The target was the bacterial arsenate-mycothiol transferase ArsC1.

Target sequence: MDEWQGSADELRAKRPAHILFLCVANSARSQLAEALARRLAPKGLKISSAGSAPGSLRPEVALVLAEVGVDCAGQYAKGLAAVDLATVEAVITLCSEEVCPYLPGALMRLHWGLPDPAAVAGAGRIEAFRQVRDELTRRLSYLFASWPVA

Starting binder sequence: GPEEEARAKQVFKVLLREIKKSYPGLKELNALIDEAREDMKDPDFPMDSLAKYLRQVRDLVKKLADELGDEDLQAYYEILDEQYGKVEAMR

Predicted complex (target, then binder):
């Protein structure tokens, strides 16, 4: 059992009503996670993403999501102030090599560290985005496959 | 099949949108993009037309990437060329 599978099982058992995907820039990983989670999550589960130091939404996000029929209309890079933090019950951090932001409070914290695809230069960058998309799809599919229904 | 064709059309629509957002000042490119986007409003837009626009946008993007030395345009060219190959294989 991979470490992230155990954390997904714990999160599912907690039944959070609002999950926040958090990275530094909110330009790639957490944006991919937001779109994929909205596709895969049960109706009524609130999904947000944010960054501790927001940048700009990468064009590769929409491109690689379109390849698998996932929409990200309305998504933009934003800071934590744009999220209703009082309602967040679980945060999933996606940073790998950089220092992950810490969100204080009585909430569940999971770390699903993934490489930053935006850091890849040149021709390999789109493939790096595809690889992160596919790994997030695998993890989120596992998380939501047996999600309790009200 | 029809699902693959719809997916190819959607990927191209997203590519055109993102290129135009990234390069709003490239008038010749944007005119071609606007023409393609207008024609693609037709729900019966044929795959032969998709292949034609993919080739035209790809070739113009390559020309501009070379002229400007622009690495991001070069990356768009590579994605467009990949998509052109996929669409040609459907035909």
């Amino acid at each position: 059992m991979d470490e992230w599978q155990g954390s997904a099982d714990e999160l599912r058992a907690k039944r959070p009503a609002h999950i926040l995907f958090l990275c530094v820039a909110n330009s790639a990983r957490s944006q991919l996670a937001e779109a994929l989670a909205r596709r895969l999550a049960p109706k009524g589960l609130k999904i947000s993403s944010a960054g501790s130091a927001p940048g700009s939404l990468r064009p590769e996000v929409a491109l690689v999501l379109a390849e698998v029929g996932v929409d990200c209309a309305g998504q933009y890079a934003k800071g934590l102030a744009a999220v209703d933090l009082a309602t967040v019950e679980a945060v999933i951090t996606l940073c790998s090599e950089e220092v992950c932001p810490y969100l204080p409070g009585a909430l569940m914290r999971l770390h699903w560290g993934l490489p930053d695809p935006a850091a890849v230069a040149g021709a390999g960058r789109i493939e790096a985005f595809r690889q992160v998309r596919d790994e997030l799809t695998r993890r989120l599919s596992y998380l939501f496959a047996s999600w309790p229904v009200a | 099949g029809p699902e693959e064709e719809a997916r190819a059309k959607q990927v191209f629509k997203v590519l055109l949108r993102e290129i135009k957002k990234s390069y709003p000042g490239l008038k010749e490119l944007n005119a071609l993009i606007d023409e393609a986007r207008e024609d693609m409003k037709d729900p019966d837009f044929p795959m032969d037309s998709l292949a034609k626009y993919l080739r035209q946008v790809r070739d113009l993007v390559k020309k501009l990437a070379d002229e400007l030395g622009d690495e991001d345009l070069q990356a768009y060219y590579e994605i467009l060329d990949e998509q052109y190959g996929k669409v040609e294989a459907m035909r």

Nothing here rests on measurement: all structures and effects on binding are predictions.

## Mutant 1

The variant carrying R17E, E18D, D72G and E82W had far lower predicted affinity than the starting design, which served as the template. It could not be placed reliably on the target. In the template, binder D72 and E82 formed salt bridges with target R125 and R130, which neither glycine nor tryptophan can do. Losing these pairs may have mattered, although no edit was tested alone.

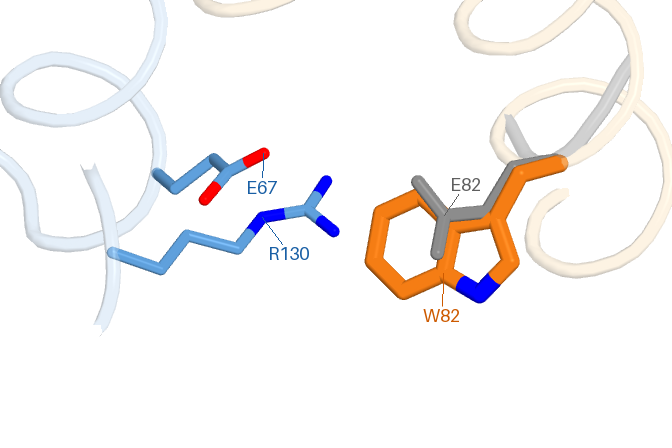
E82W near target E67 and R130, overlaid on the template's pose, with the old side chain gray, the new one orange and target residues blue. Dashes in these pictures mark polar contacts in a single prediction; the text follows the consensus of the predictions, so the two can differ.

## Mutant 2

With V11A, V14I, E78K and E82N introduced, computed affinity fell sharply, and no clear binding mode emerged. The valines, on the binder's first helix, had rested against the target helix bearing A62, L63, A66 and E67. Shrinking one and enlarging the other may have spoiled that fit, while E82N removed the charge facing target R130.

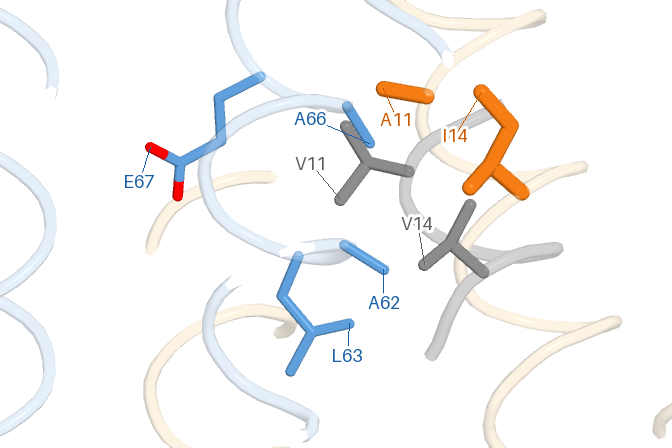
V14I and V11A beside target A62, L63, A66 and E67.

## Mutant 3

According to the structural model, V14F, Y76R, I79L and E82Q greatly decreased binding, leaving the binder's position uncertain. Phenylalanine may have been too bulky for the place of binder V14 against target A62, L63 and A66. The other edits put a charge near target P59 and L63, reshaped the side chain touching I126 and neutralized the partner of R130.

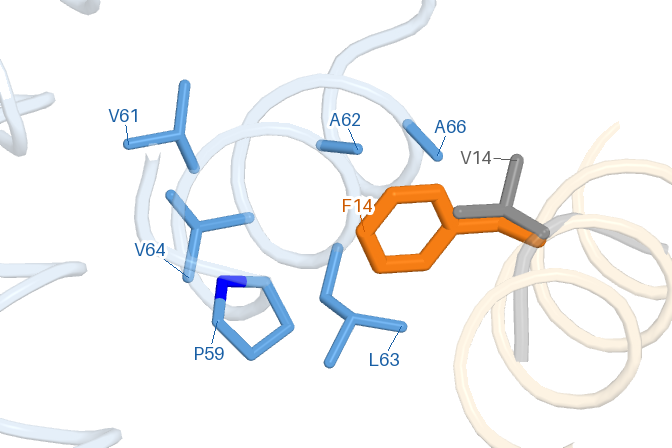
V14F overlaid on the template's pose, with target P59, A62, L63 and A66.

## Mutant 4

The predicted outcome of R7E, V11E, E78L and I79V was a strongly destabilized complex, without a dependable pose. Binder R7 had hydrogen-bonded to the backbone of target E67 and lain along V68 and G69, while binder V11 touched A66 and E67. Glutamates at both positions would face the acidic E67, a plausible source of repulsion.

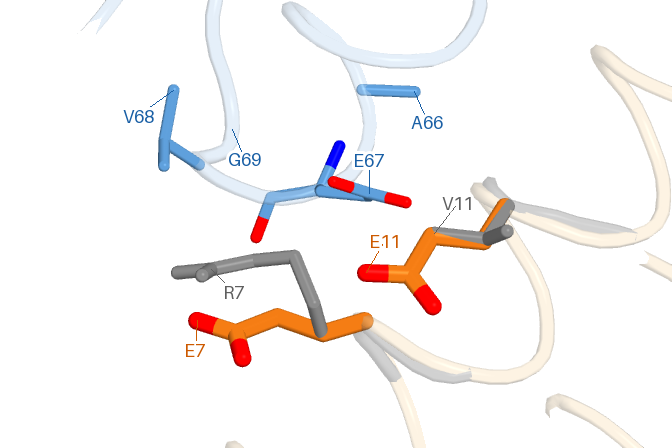
R7E and V11E overlaid on the template's pose, beside target A66 to G69.

## Mutant 5

The R7S, L15G, E18L and E78I variant showed much poorer modelled binding. Binder S7 kept the hydrogen bond to the target E67 backbone but lost arginine's broader contact, and G15 only grazed target L63. Binder L18 reached target P59 and L63, and I78 met A123, but these nonpolar gains apparently did not compensate. Binder D72 also paired with target R58, at the cost of approaching the like-charged E60.

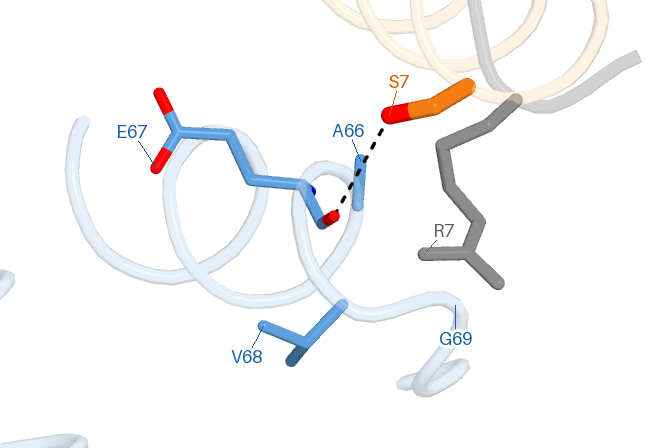
R7S beside target A66 to G69.

## Mutant 6

The E18K variant's predicted affinity was far below the template's, and its placement was unresolved. Binder E18 had leaned on target P59 without a salt bridge, so the contacts did not explain so large a loss. One possibility was that lysine's positive charge was unwelcome near target R58.

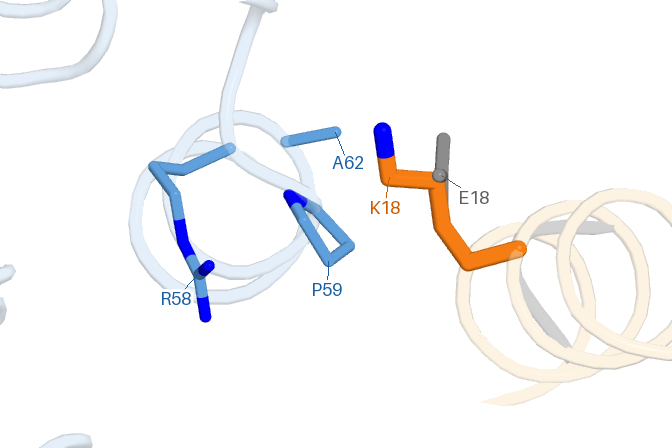
E18K overlaid on the template's pose, near target R58, P59 and A62.

## Mutant 7

Once R7E, V14D, E18F and E78R were introduced, expected affinity dropped steeply, and the model settled on no arrangement. Besides removing binder R7, this set put a carboxylate where binder V14 had met target A62, L63 and A66. Burying a charge against such nonpolar side chains is usually costly.

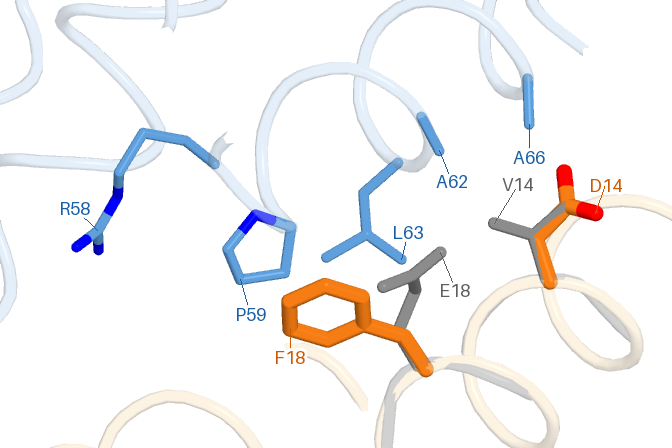
V14D and E18F overlaid on the template's pose, with target R58, P59, A62, L63 and A66.

## Mutant 8

In the model, R7F alone greatly weakened binding and left no trustworthy pose. A phenyl ring cannot donate a hydrogen bond to the target E67 backbone, and it lacks arginine's charge and flexible reach. Bulk alone therefore seemed insufficient at this position.

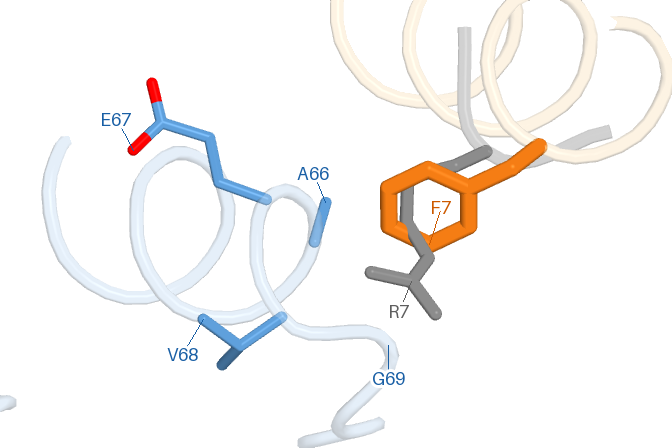
R7F beside target A66 to G69.

## Mutant 9

Together, R7E, V11T, E78V and E82Y were predicted to destabilize the complex severely, and the docking became uncertain. The charge of binder R7 was again reversed beside target E67, and tyrosine could not replace the salt bridge from binder E82 to target R130. Either change could have contributed.

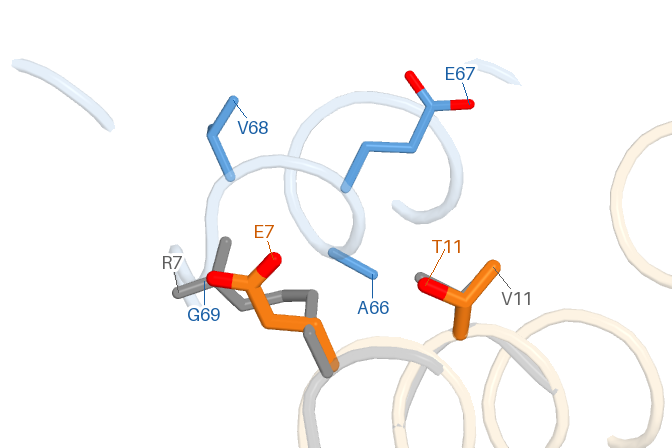
V11T and R7E overlaid on the template's pose, beside target A66 to G69.

## Mutant 10

The G1N, V11T, D42N and S49K variant showed far poorer predicted binding, with no well-defined complex. Of the binder residues replaced, only V11 had steadily touched the target, at A66 and E67. Threonine resembles valine in shape but brings a hydroxyl, which may have suited this contact poorly. Indirect effects of the other edits could not be excluded.

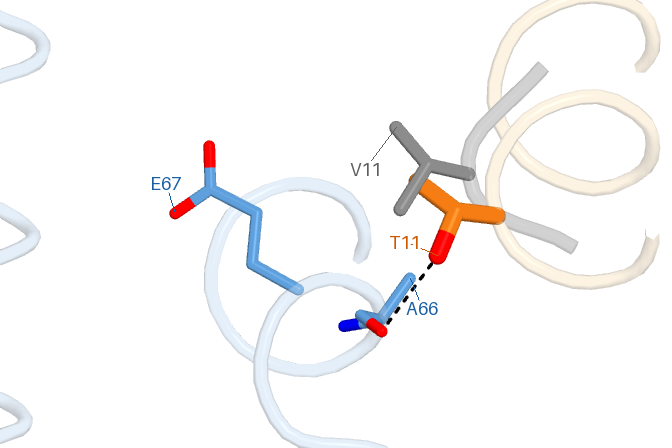
V11T beside target A66 and E67.

## Mutant 11

Compared with the template, the R7M variant had much lower computed affinity. Methionine still lay against target E67 and G69, but the backbone hydrogen bond and the contact with V68 were gone. Together with R7F, this suggested that arginine's charged, hydrogen-bonding tip mattered as well as its length.

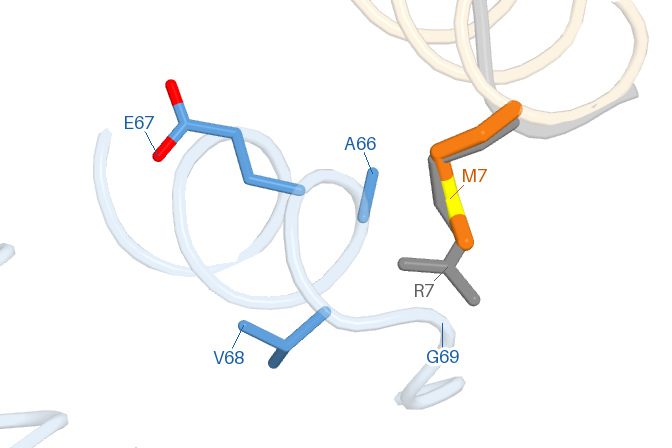
R7M beside target A66 to G69.

## Mutant 12

With R7D, V14E, L15V and E82D in place, predicted affinity fell a long way, and the binder found no consistent position. Acids now occupied the binder sites beside target E67 and the nonpolar A62, L63 and A66. The shorter side chains at binder positions 15 and 82 may also have struggled to reach target L63 and R130.

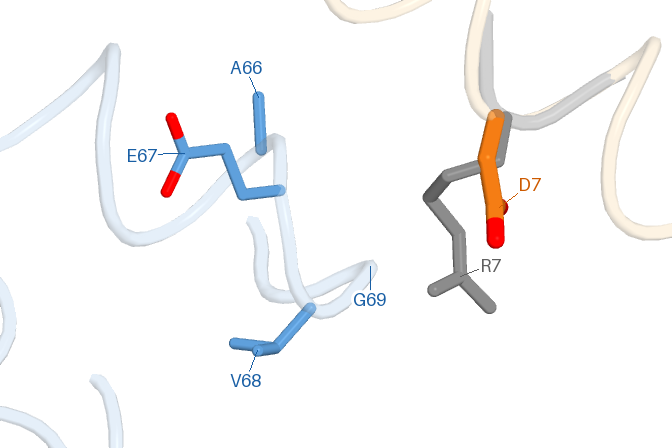
R7D overlaid on the template's pose, beside target A66 to G69.

## Mutant 13

According to the model, E18M, D34N, D39E and Y76W reduced binding markedly. The pose shifted: binder M18 touched target A62 instead of P59, which now met binder W76 and A75, while binder positions 34 and 39 stayed out of contact. Binder R17 paired with target D71, and binder E78 replaced D72 as the partner of target R125. Binder V14 lost target A62 and L63, which may have offset those gains.

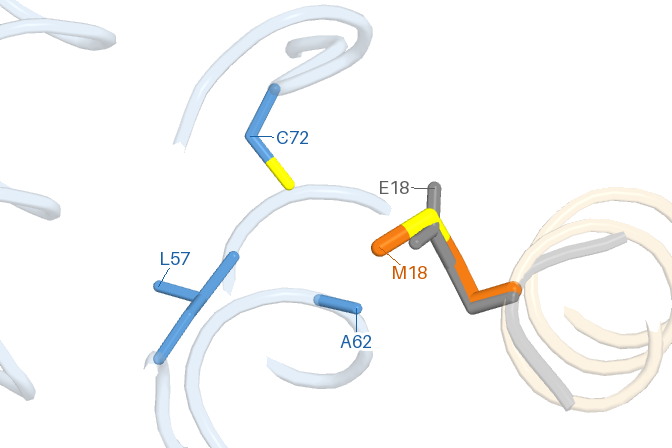
E18M with target L57, A62 and C72, the old binder overlaid on the new pose.

## Mutant 14

The computed outcome of R7K, L15V, I79M and E82N was a far less stable complex of uncertain geometry. Lysine preserved the charge of binder R7, though not its forked hydrogen-bonding group. Because the side chains facing target L63, I126 and R130 changed too, lysine's own effect remained unknown.

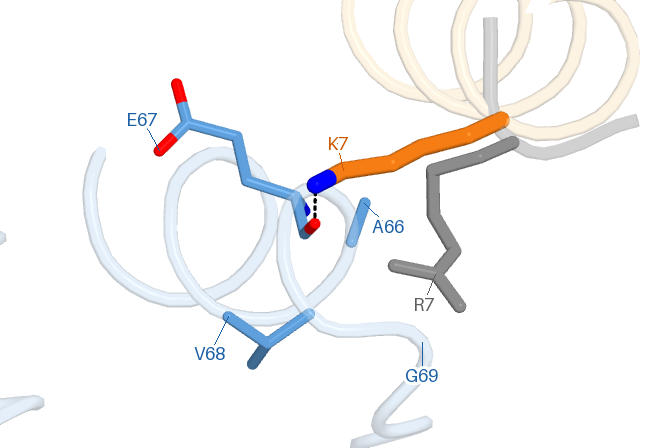
R7K beside target A66 to G69.

## Mutant 15

The L15Q variant showed much better predicted binding and became the template. Glutamine touched target L63 as leucine had, but the pose shifted. Binder R17 gained a salt bridge with target D71 and contact with A73, and binder E18 moved from target P59 to A62. Binder V14 left target L63, and binder D72 parted from target R125.

The benefit seemed to come from this repositioning, though the contacts did not reveal why glutamine prompted it. Mutant 13 had also paired binder R17 with target D71, so that bridge was no guarantee of improvement.

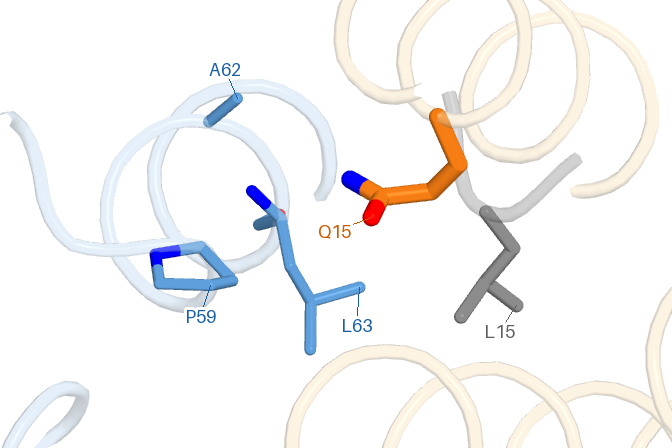
L15Q beside target P59, A62 and L63.

## Mutant 16

The variant adding R7H, E18D, K21H and E78N had far lower predicted affinity than the L15Q template and could not be positioned with confidence. In that template, binder R7 and K21 hydrogen-bonded to the backbone of target A66 and Q75, and binder E78 paired with target R125. The shorter histidines may have failed to span those gaps, and asparagine lacked the charge for a salt bridge.

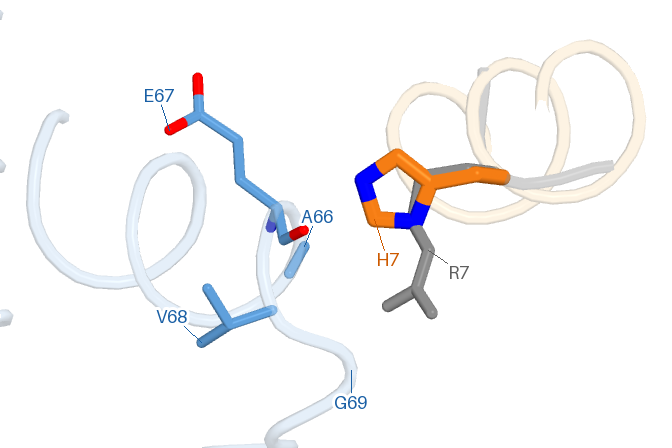
R7H overlaid on the template's pose, beside target A66 to G69.

## Mutant 17

With Q10F, Q15L, D42N and D72R introduced, predicted affinity rose, and this mutant became the template. Binder Q10 had made no steady contact, whereas F10 spread across target A66, G69, V70 and D71. Binder R72 gave up aspartate's salt bridge with target R58, hydrogen-bonded to the L57 backbone and kept contact with P59, while binder E71 took over R58. Binder V14 and E18 left target A62, with E18 moving to target C72.

The restored binder L15 still touched target L63, so glutamine was not essential in this setting, and binder N42 made no lasting contact. The added aromatic surface and rearranged polar bonds were plausible causes of the gain, but no edit was isolated.

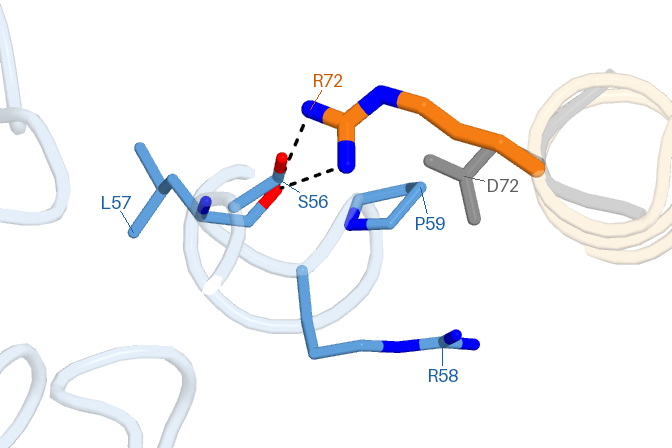
D72R beside target S56, L57, R58 and P59.

## What the predictions favored

Mutant 17 was the best design overall, with a confidently modelled interface and far better predicted binding than the start. It retained Q10F, D42N and D72R.

Final binder sequence: GPEEEARAKFVFKVLLREIKKSYPGLKELNALIDEAREDMKNPDFPMDSLAKYLRQVRDLVKKLADELGDERLQAYYEILDEQYGKVEAMR

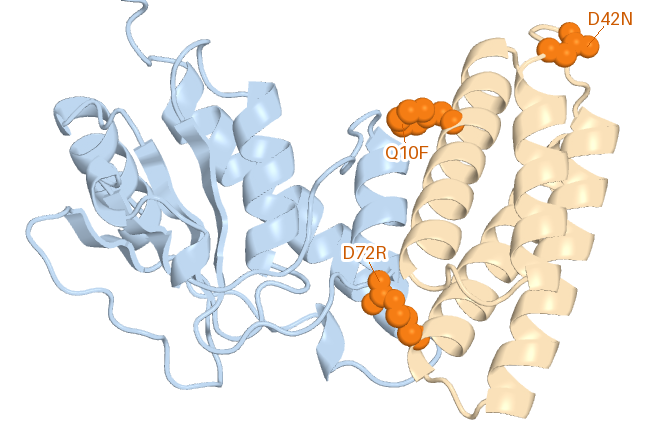
The final complex, with the target pale blue, the binder pale orange and side chains differing from the start as orange spheres.

The predictions favored a largely nonpolar center. Binder V11 and V14 met target A66, F10 extended over the adjoining loop, and A75, Y76 and I79 covered target P59, with I79 also reaching L63 and I126. Position 15 could face target L63 with leucine or glutamine.

Around this center, the favored design used long polar side chains. Binder R7, K21 and R72 hydrogen-bonded to the target backbone at E67, Q75 and L57. Binder R17 and K86 paired with target D71 and E67, and binder E71, E78 and E82 with target R58, R125 and R130.

Single edits argued most directly against a nonpolar replacement for binder R7 and against lysine at position 18, both tested on the starting design. Combined edits suggested, less firmly, avoiding acids at binder positions 7, 11 and 14, resizing the two valines, or removing the charge of E82.